Engineer: The target is a putative restriction endonuclease domain-containing protein from Cyanophyceae.

Target sequence: MIIGNQTMTTTQVQKLTFDNFLEQCPETGIYEFVKGEIVEVRATRNHDDVANLLLFCFNDEIRRLNLNLVVTNTAVIKTVTKDGLEQGRNPDVSVIDRTIWRSNRSDYNALEVPIQLAVEVTSTNWEDDYVDKLEEYQRLGISEYWIVDYLAIASRAYLGNPKIPTIFVYCLDEKSQYQKTQFRGTDRIISPTFSELSLTAEQVLNA

Starting nanobody, numbered sequentially along the chain: EVQLVESGGGLVQAGGSLRLSCVASGITKGMPTNAWYRQPPGNERDWVATITPEREVYADSVKGRFTVSRDNAKNTLYLQMNSLEPEDTATYYCWDWKGIIWGQGTLVTVSS

Co-folded model of the target and the binder:
């Protein structure tokens, strides 16, 4: 058997594919696949307090009403940009049809179908939540999308004047276009997915 | 009130084909239905296929044999089932998660 150093012939370098991402994703940490690259997701403790509050509140509703849903923070969702580029997004909270979730349990939790509800809690890269992810989630057909801007970090174009912490809820209409509502302060949050949810905006924003 | 009506089921020999339809009527918000499910006799409900604006996604057990499609103008979801096997015997449902409702289902029986 001949084992030697093989000089690589110069070939055209290509970005990773979505399947390459799934195969090569590190075993520890949380990662997304963005524009052909594996990107590590890191969050502050404050960010996680907000996301975890929602995860627990949603799970309590699911159990209380015996809904056919699961909630997780580790689901990777395959999305596509308008230019056809495949992405791997990991929403801070994902609410998923339980039957779909259980149908391919040996996968690395990658989903190619729309989930019922996605939550993004803002960070310094807030533009991604308001622009790119919103477009990708709308295109995929995710029925309900939350942007939780607890930092009031987005520009005045989104938050108005003065800027205050806000929860935006986007719901698909009959033409598959997001219609936005917003909740602030003592407003009770209205969620079509969780129609009996008893949760105010400030309870989430001040978690 | 939203109603989901599945049709097109029946008795068919293995290797045969059927086309199922699901018509949504009444007031619906967002996408009324985009997925097929089935419940084999005595078993839990399984997911079969989903259609989105960009893609069709199938359970491994039906890939290459079933095709999901949608006519948005008629508010109708279709499932073309080819090369049917006895294991495909089930009541087939469409579902509207926003209303948390199931249709009555349509029975497909595949004889060997």
């Amino acid at each position: 058997m001949i084992i030697g150093n093989q000089t690589m012939t110069t070939t055209q370098v290509q970005k990773l594919t979505f399947d390459n991402f799934l195969e090569q994703c590190p075993e520890t940490g949380i990662y997304e696949f963005v524009k052909g690259e594996i990107v590590e997701v890191r969050a502050t403790r404050n960010h996680d307090d907000v996301a975890n509050l929602l995860l627990f509140c949603f799970n309590d509703e699911i159990r209380r009403l015996n809904l056919n849903l699961v909630v997780t923070n580790t689901a990777v969702i395959k999305t596509v940009t308008k230019d056809g580029l495949e992405q791997g997004r990991n929403p801070d909270v994902s609410v998923i049809d339980r039957t779909i979730w259980r149908s391919n349990r040996s996968d690395y939790n990658a989903l190619e179908v729309p989930i019922q509800l996605a939550v993004e809690v803002t960070s310094t890269n807030w533009e991604d939540d308001y622009v790119d992810k919103l477009e990708e989630y709308q295109r995929l057909g995710i029925s309900e999308y939350w942007i939780v801007d607890y930092l009031a970090i987005a520009s005045r174009a989104y938050l108005g004047n003065p800027k205050i912490p806000t929860i935006f809820v986007y719901c698909l209409d009959e033409k598959s276009q997001y219609q936005k509502t917003q909740f602030r302060g003592t407003d009770r949050i209205i969620s079509p997915t969780f129609s009996e949810l008893s949760l105010t905006a400030e309870q989430v924003l001040n978690a | 009130e939203v109603q989901l009506v599945e049709s097109g089921g029946g008795l068919v020999q293995a290797g045969g084909s059927l086309r199922l339809s699901c018509v949504a009527s009444g007031i619906t918000k967002g996408m009324p239905t985009n997925a097929w499910y089935r419940q084999p006799p005595g078993n839990e409900r399984d997911w079969v296929a989903t259609i989105t604006p960009e893609r069709e996604v199938y359970a491994d057990s039906v890939k290459g044999r079933f095709t999901v499609s949608r006519d948005n103008a008629k508010n109708t979801l279709y499932l073309q089932m080819n090369s049917l096997e006895p294991e495909d015997t089930a009541t087939y449902y469409c579902w509207d998660w926003k209303g948390i409702i199931w249709g009555q289902g349509t029975l497909v029986t595949v004889s060997s």

Analyst: Every structure and binding outcome here is predicted, not measured.

Engineer: How does the binder look with arginine in place of Gly30 and serine in place of Thr50?

Analyst: Poor; predicted binding deteriorates. Gly30, in CDR1, only grazes target Glu174, while Thr50, in CDR2, rests against target Val113. Serine lacks a methyl group that may help there, and arginine adds bulk and charge, but the mutant has no reliable pose and neither change is tested alone.

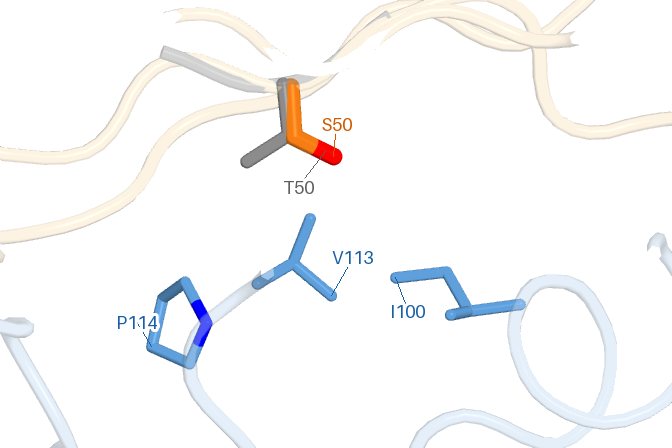
Serine in place of Thr50 is laid onto the earlier pose near target Ile100, Val113 and Pro114, with the old side chain gray, the new one orange and target residues blue. In every panel, a dashed line is a polar contact in that particular model; the description keeps to bonds found in a majority of the models.

Engineer: What does asparagine in place of Thr52 do to recognition of the target?

Analyst: Recognition is predicted to suffer. Thr52, in CDR2, lies against target Pro114, and the mutant cannot be placed with confidence. A polar amide probably suits that nonpolar ring less well than threonine does.

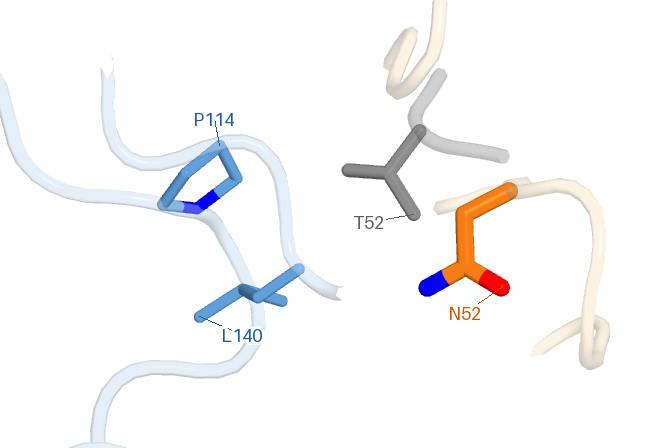
Asparagine in place of Thr52 is shown with target Pro114 and Leu140.

Engineer: How does asparagine in place of Thr52, together with serine in place of Glu54, rank against the running best?

Analyst: Far below it in predicted binding, with no dependable pose. Glu54, also in CDR2, contacts target Val80 and Arg139. The pair fares worse than asparagine alone, which suggests an added cost to losing a long, acidic side chain beside that arginine.

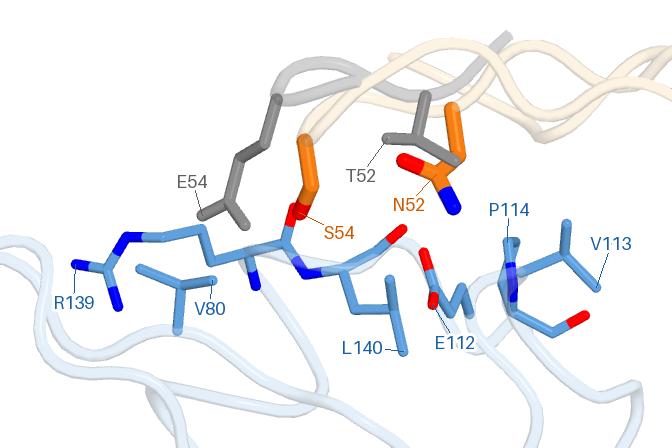
Asparagine in place of Thr52 and serine in place of Glu54 are laid onto the earlier pose near target Val80, Pro114 and Arg139.

Engineer: How do lysine in place of Glu54 and glutamate in place of Arg55 look for binding?

Analyst: Very poor; modelled binding falls sharply. In the running best, CDR2's Arg55 hydrogen-bonds to the backbone of target Glu112 and lies against target Lys78, despite their like charges. Glutamate could ease that repulsion but cannot donate the bond, and lysine at 54 would bring positive charge toward target Arg139. The mutant's pose is uncertain, and either change could be responsible.

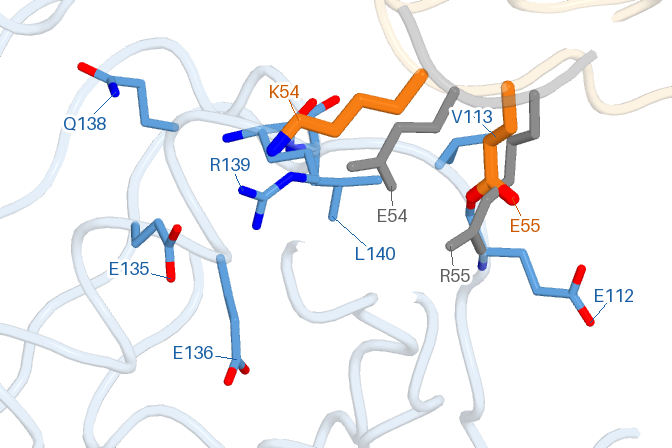
Lysine in place of Glu54 and glutamate in place of Arg55 are laid onto the earlier pose near target Glu112 and Arg139.

Engineer: Can you help me understand how arginine in place of Val57 affects recognition?

Analyst: It weakens in the prediction. Val57, in CDR2, sits against target Glu112 and Val113. Arginine might seem a partner for the glutamate, but no convincing pose emerges. I infer that nonpolar packing matters more here than opposite charge.

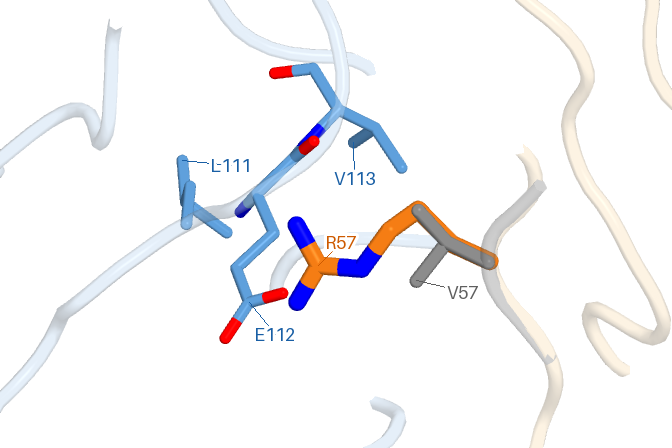
Arginine in place of Val57 is laid onto the earlier pose beside target Leu111, Glu112 and Val113.

Engineer: Where does the mutant with glutamine in place of Pro53 and histidine in place of Trp97 rank?

Analyst: About level in predicted binding, so the starting design remains the running best. In CDR3, Trp97 hydrogen-bonds to target Gln116 and contacts it, Ser143 and Thr193. Histidine instead meets target Pro114 and Gly141, bonding to Ser143 and the Gly141 backbone. In CDR2, Pro53 brushes target Arg139 and Leu140, and glutamine only Arg139. The pose shifts, bringing binder Pro32 against target Ser176 and binder Thr33 against target Pro114, so gains may offset losses.

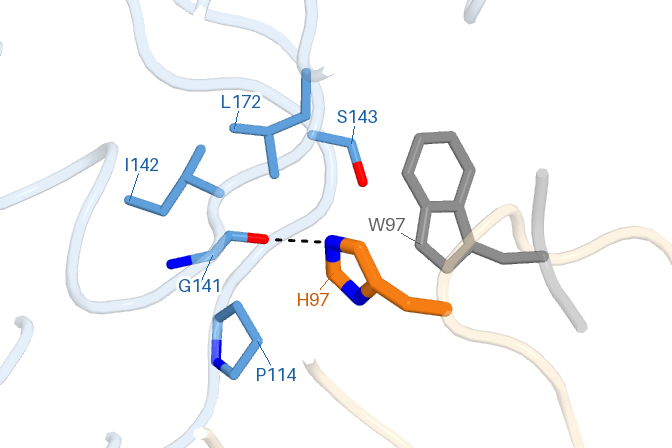
Histidine in place of Trp97 is shown near target Pro114, Gly141 and Ser143, with the old binder laid onto the new pose.

Engineer: How does phenylalanine in place of Thr52 look?

Analyst: Very poor; computed binding drops steeply, leaving no trustworthy pose. The ring is probably too large for threonine's place against target Pro114. Together with the asparagine result, this suggests a need for something compact and partly nonpolar.

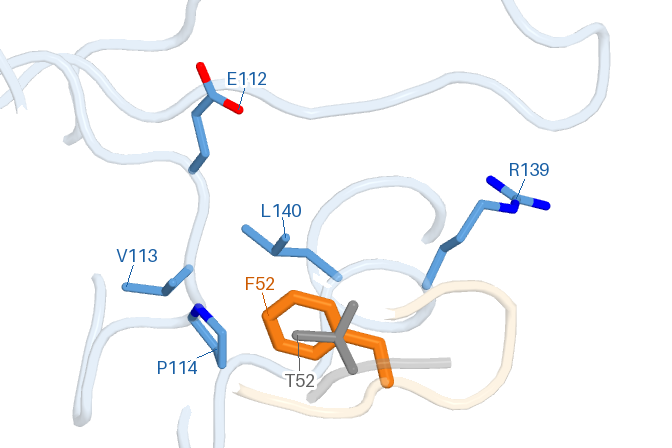
Phenylalanine in place of Thr52 is shown with target Val113, Pro114 and Leu140.

Engineer: What happens to recognition with tyrosine in place of Glu54?

Analyst: It is expected to suffer. Tyrosine offers surface for target Val80 but no negative charge for target Arg139. Every replacement tried at 54 removes that charge, a plausible common cause, though this mutant's contacts are unresolved.

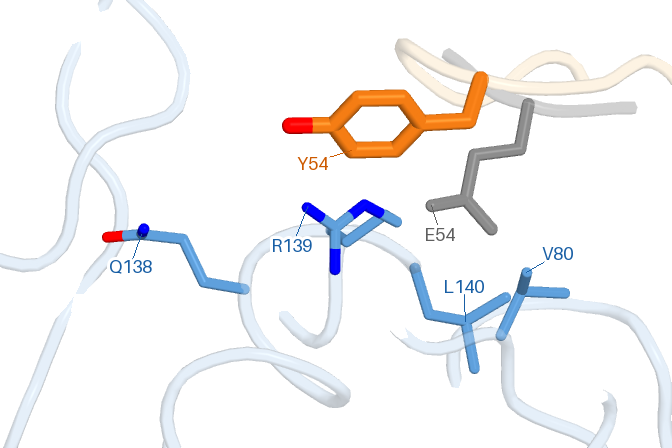
Tyrosine in place of Glu54 is shown with target Val80 and Arg139.

Engineer: How should isoleucine in place of Arg55 be ranked?

Analyst: Far below the running best in predicted binding. Isoleucine removes the like charge beside target Lys78, but its side chain cannot bond to the target's Glu112 backbone. The starting pose may depend on that bond, or a branched hydrophobic residue may fit badly. Without a reliable mutant pose, I cannot say which.

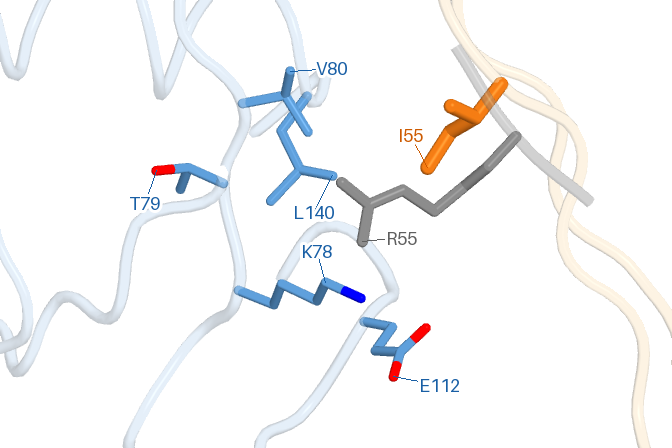
Isoleucine in place of Arg55 is shown with target Lys78 and Glu112.

Engineer: How does phenylalanine in place of Val57 look for binding?

Analyst: Promising: predicted binding improves, and this becomes the running best. The ring keeps valine's contacts with target Glu112 and Val113 and also reaches Pro114 and Leu140, so it probably covers this largely nonpolar patch better. As the pose shifts, binder Trp47 meets target Val113, binder Pro53 meets target Ser176, and binder Trp97 forms a backbone-to-backbone hydrogen bond with target Asn68. Meanwhile, binder Thr50 leaves target Val113, and binder Arg55 loses its hold on target Lys78 and Glu112.

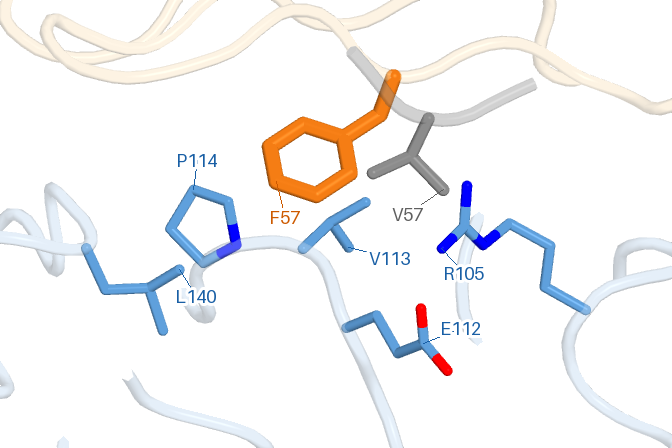
Phenylalanine in place of Val57 is shown with target Glu112, Val113, Pro114 and Leu140.

Engineer: How is recognition affected by valine in place of Pro32 and arginine in place of Lys98?

Analyst: Modelled recognition improves, and both changes carry forward. In CDR1, Pro32 only skims target Ser143, whereas valine lies against target Leu172, Asp173 and Glu174. In CDR3, Lys98 grazes target Leu67, and arginine finds no steady partner. That points toward valine, though no mutant isolates it. Binder Pro53 also gains target Glu174. Binder Trp97 loses target Asn68 and Leu69, gains Ser143, and now bonds to Gln116 through its own backbone.

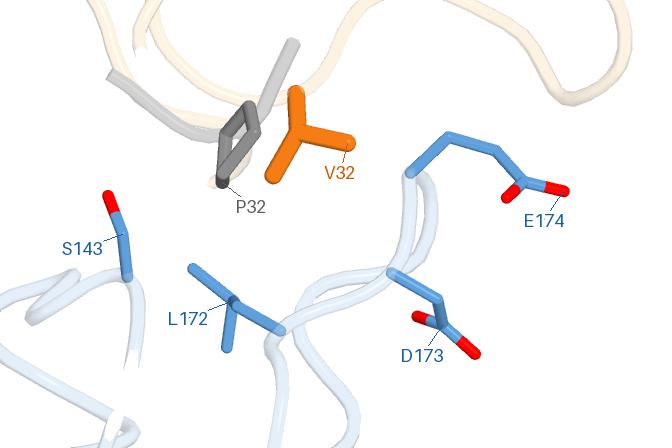
Valine in place of Pro32 is shown with target Ser143, Leu172, Asp173 and Glu174.

Engineer: Where does alanine in place of Pro53 rank?

Analyst: Far below the running best in computed binding. Proline contacts target Glu174 and Ser176, alanine keeps only Ser176, and binder Ile100 picks up target Leu67. Those small differences hardly explain the drop; proline's rigidity may help shape CDR2.

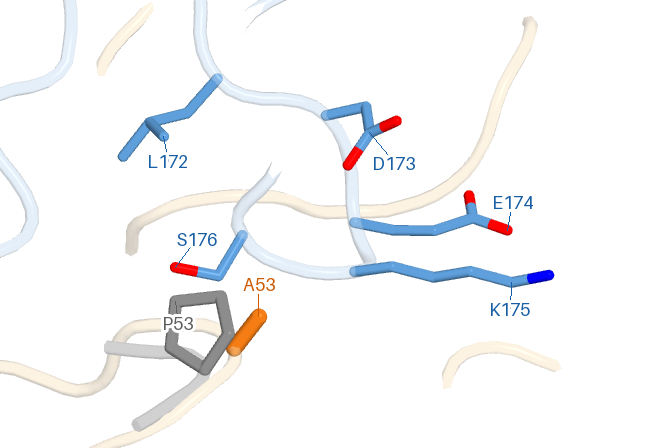
Alanine in place of Pro53 is shown with target Glu174 and Ser176.

Engineer: How do glutamine in place of Trp97, lysine in place of Gly99 and methionine in place of Ile100 look?

Analyst: Promising: binding is predicted to improve, and all three CDR3 changes join the running best. Glutamine keeps tryptophan's backbone bond to target Gln116 and its contact with Ser143. It gives up target Pro192 but adds hydrogen bonds to Ser143 and the backbones of Ile115 and Gly141. An amide both donates and accepts such bonds, which probably suits this polar site.

Methionine reaches target Gln116 and Thr193, where Ile100 has no lasting contact, and position 99 has none before or after. Binder Thr33 gains a bond to the target's Gly141 backbone, and binder Thr52 meets target Pro114. Binder Val32 trades target Leu172 and Asp173 for Ser176, and binder Pro53 leaves target Glu174. No single change can take the credit.

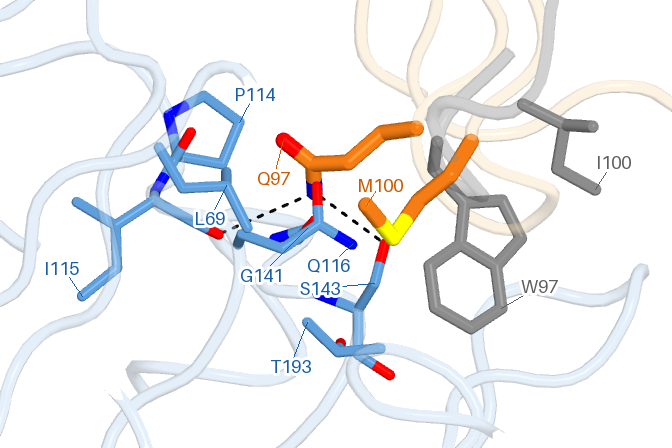
Glutamine in place of Trp97 and methionine in place of Ile100 are shown with target Ile115, Gln116, Gly141, Ser143 and Thr193.

Engineer: What does serine in place of Arg55 do to recognition?

Analyst: Predicted recognition looks essentially the same, so arginine stays. Arg55 now only brushes target Glu112, and serine makes no persistent contact. The damaging changes at 55 belong to the earlier pose, where arginine makes a hydrogen bond, which may explain the difference.

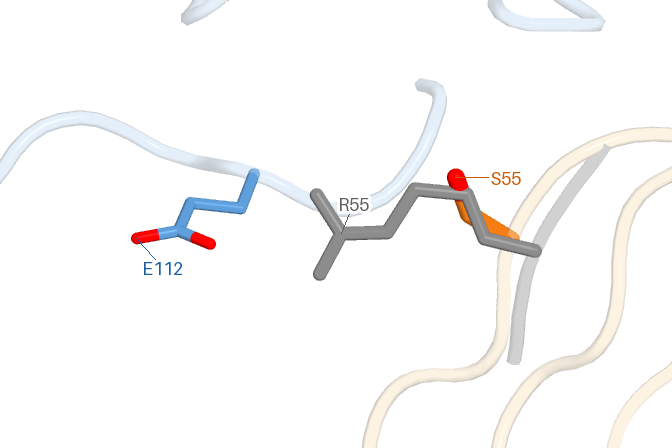
Serine in place of Arg55 is shown with target Glu112.

Engineer: How does valine in place of Thr33 rank against the running best?

Analyst: Above it in predicted binding, so the change is kept. In CDR1, threonine's hydrogen bond to the target's Gly141 backbone gives way to packing against the same residue. Binder Gln97 also loses its packing with target Gln116 and Ser143. The contacts alone do not explain the gain; perhaps a methyl group costs less to bury here than a hydroxyl.

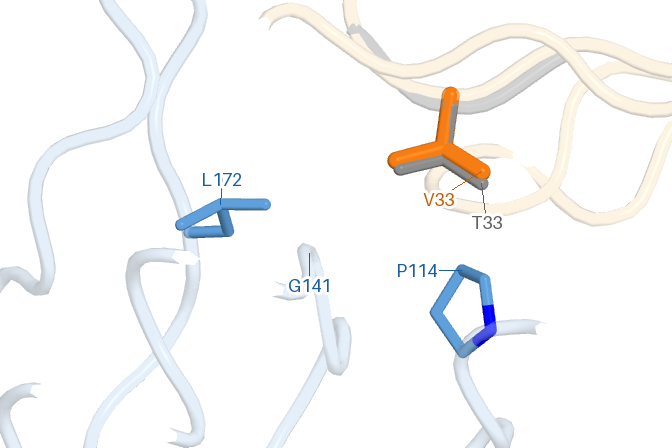
Valine in place of Thr33 is shown with target Pro114, Gly141 and Leu172.

Engineer: Which design is best overall?

Analyst: The one carrying Val32, Val33, Phe57, Gln97, Arg98, Lys99 and Met100. It is predicted to bind far better than the start, with a confidently modelled interface.

Its sequence: EVQLVESGGGLVQAGGSLRLSCVASGITKGMVVNAWYRQPPGNERDWVATITPEREFYADSVKGRFTVSRDNAKNTLYLQMNSLEPEDTATYYCWDQRKMIWGQGTLVTVSS

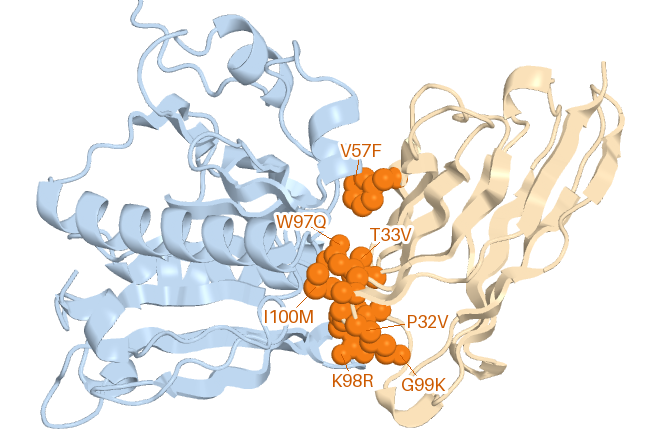
The whole final complex shows the target in pale blue and the binder in pale orange, with side chains that differ from the start as orange spheres.

Engineer: What does this target want from a binder?

Analyst: In CDR2, the predictions favor an aromatic ring at 57 over target Glu112, Val113 and Pro114, compact threonine at 52 against Pro114, and proline at 53 beside target Ser176. They also favor glutamate at 54, which forms a salt bridge with target Arg139 in the final model.

In CDR1, they favor small nonpolar side chains at 33, against target Gly141, and at 32, against target Glu174 and Ser176. In CDR3, Gln97 supplies hydrogen bonds to target Ile115, Gln116, Gly141 and Ser143, and Met100 covers target Gln116 and Thr193. Binder Arg98 ends up against target Leu172 and Asp173, bonding to the leucine's backbone. The support for 32 and CDR3 comes only from combined changes. The framework contributes too, though it is never varied: Tyr37 meets target Asp97 and Thr99, and Trp47 meets target Ile100 and Val113.

The predictions argue against an amide or a bulky ring at 52, alanine at 53, losing the acid at 54, arginine at 57 and, at least in the starting pose, isoleucine at 55.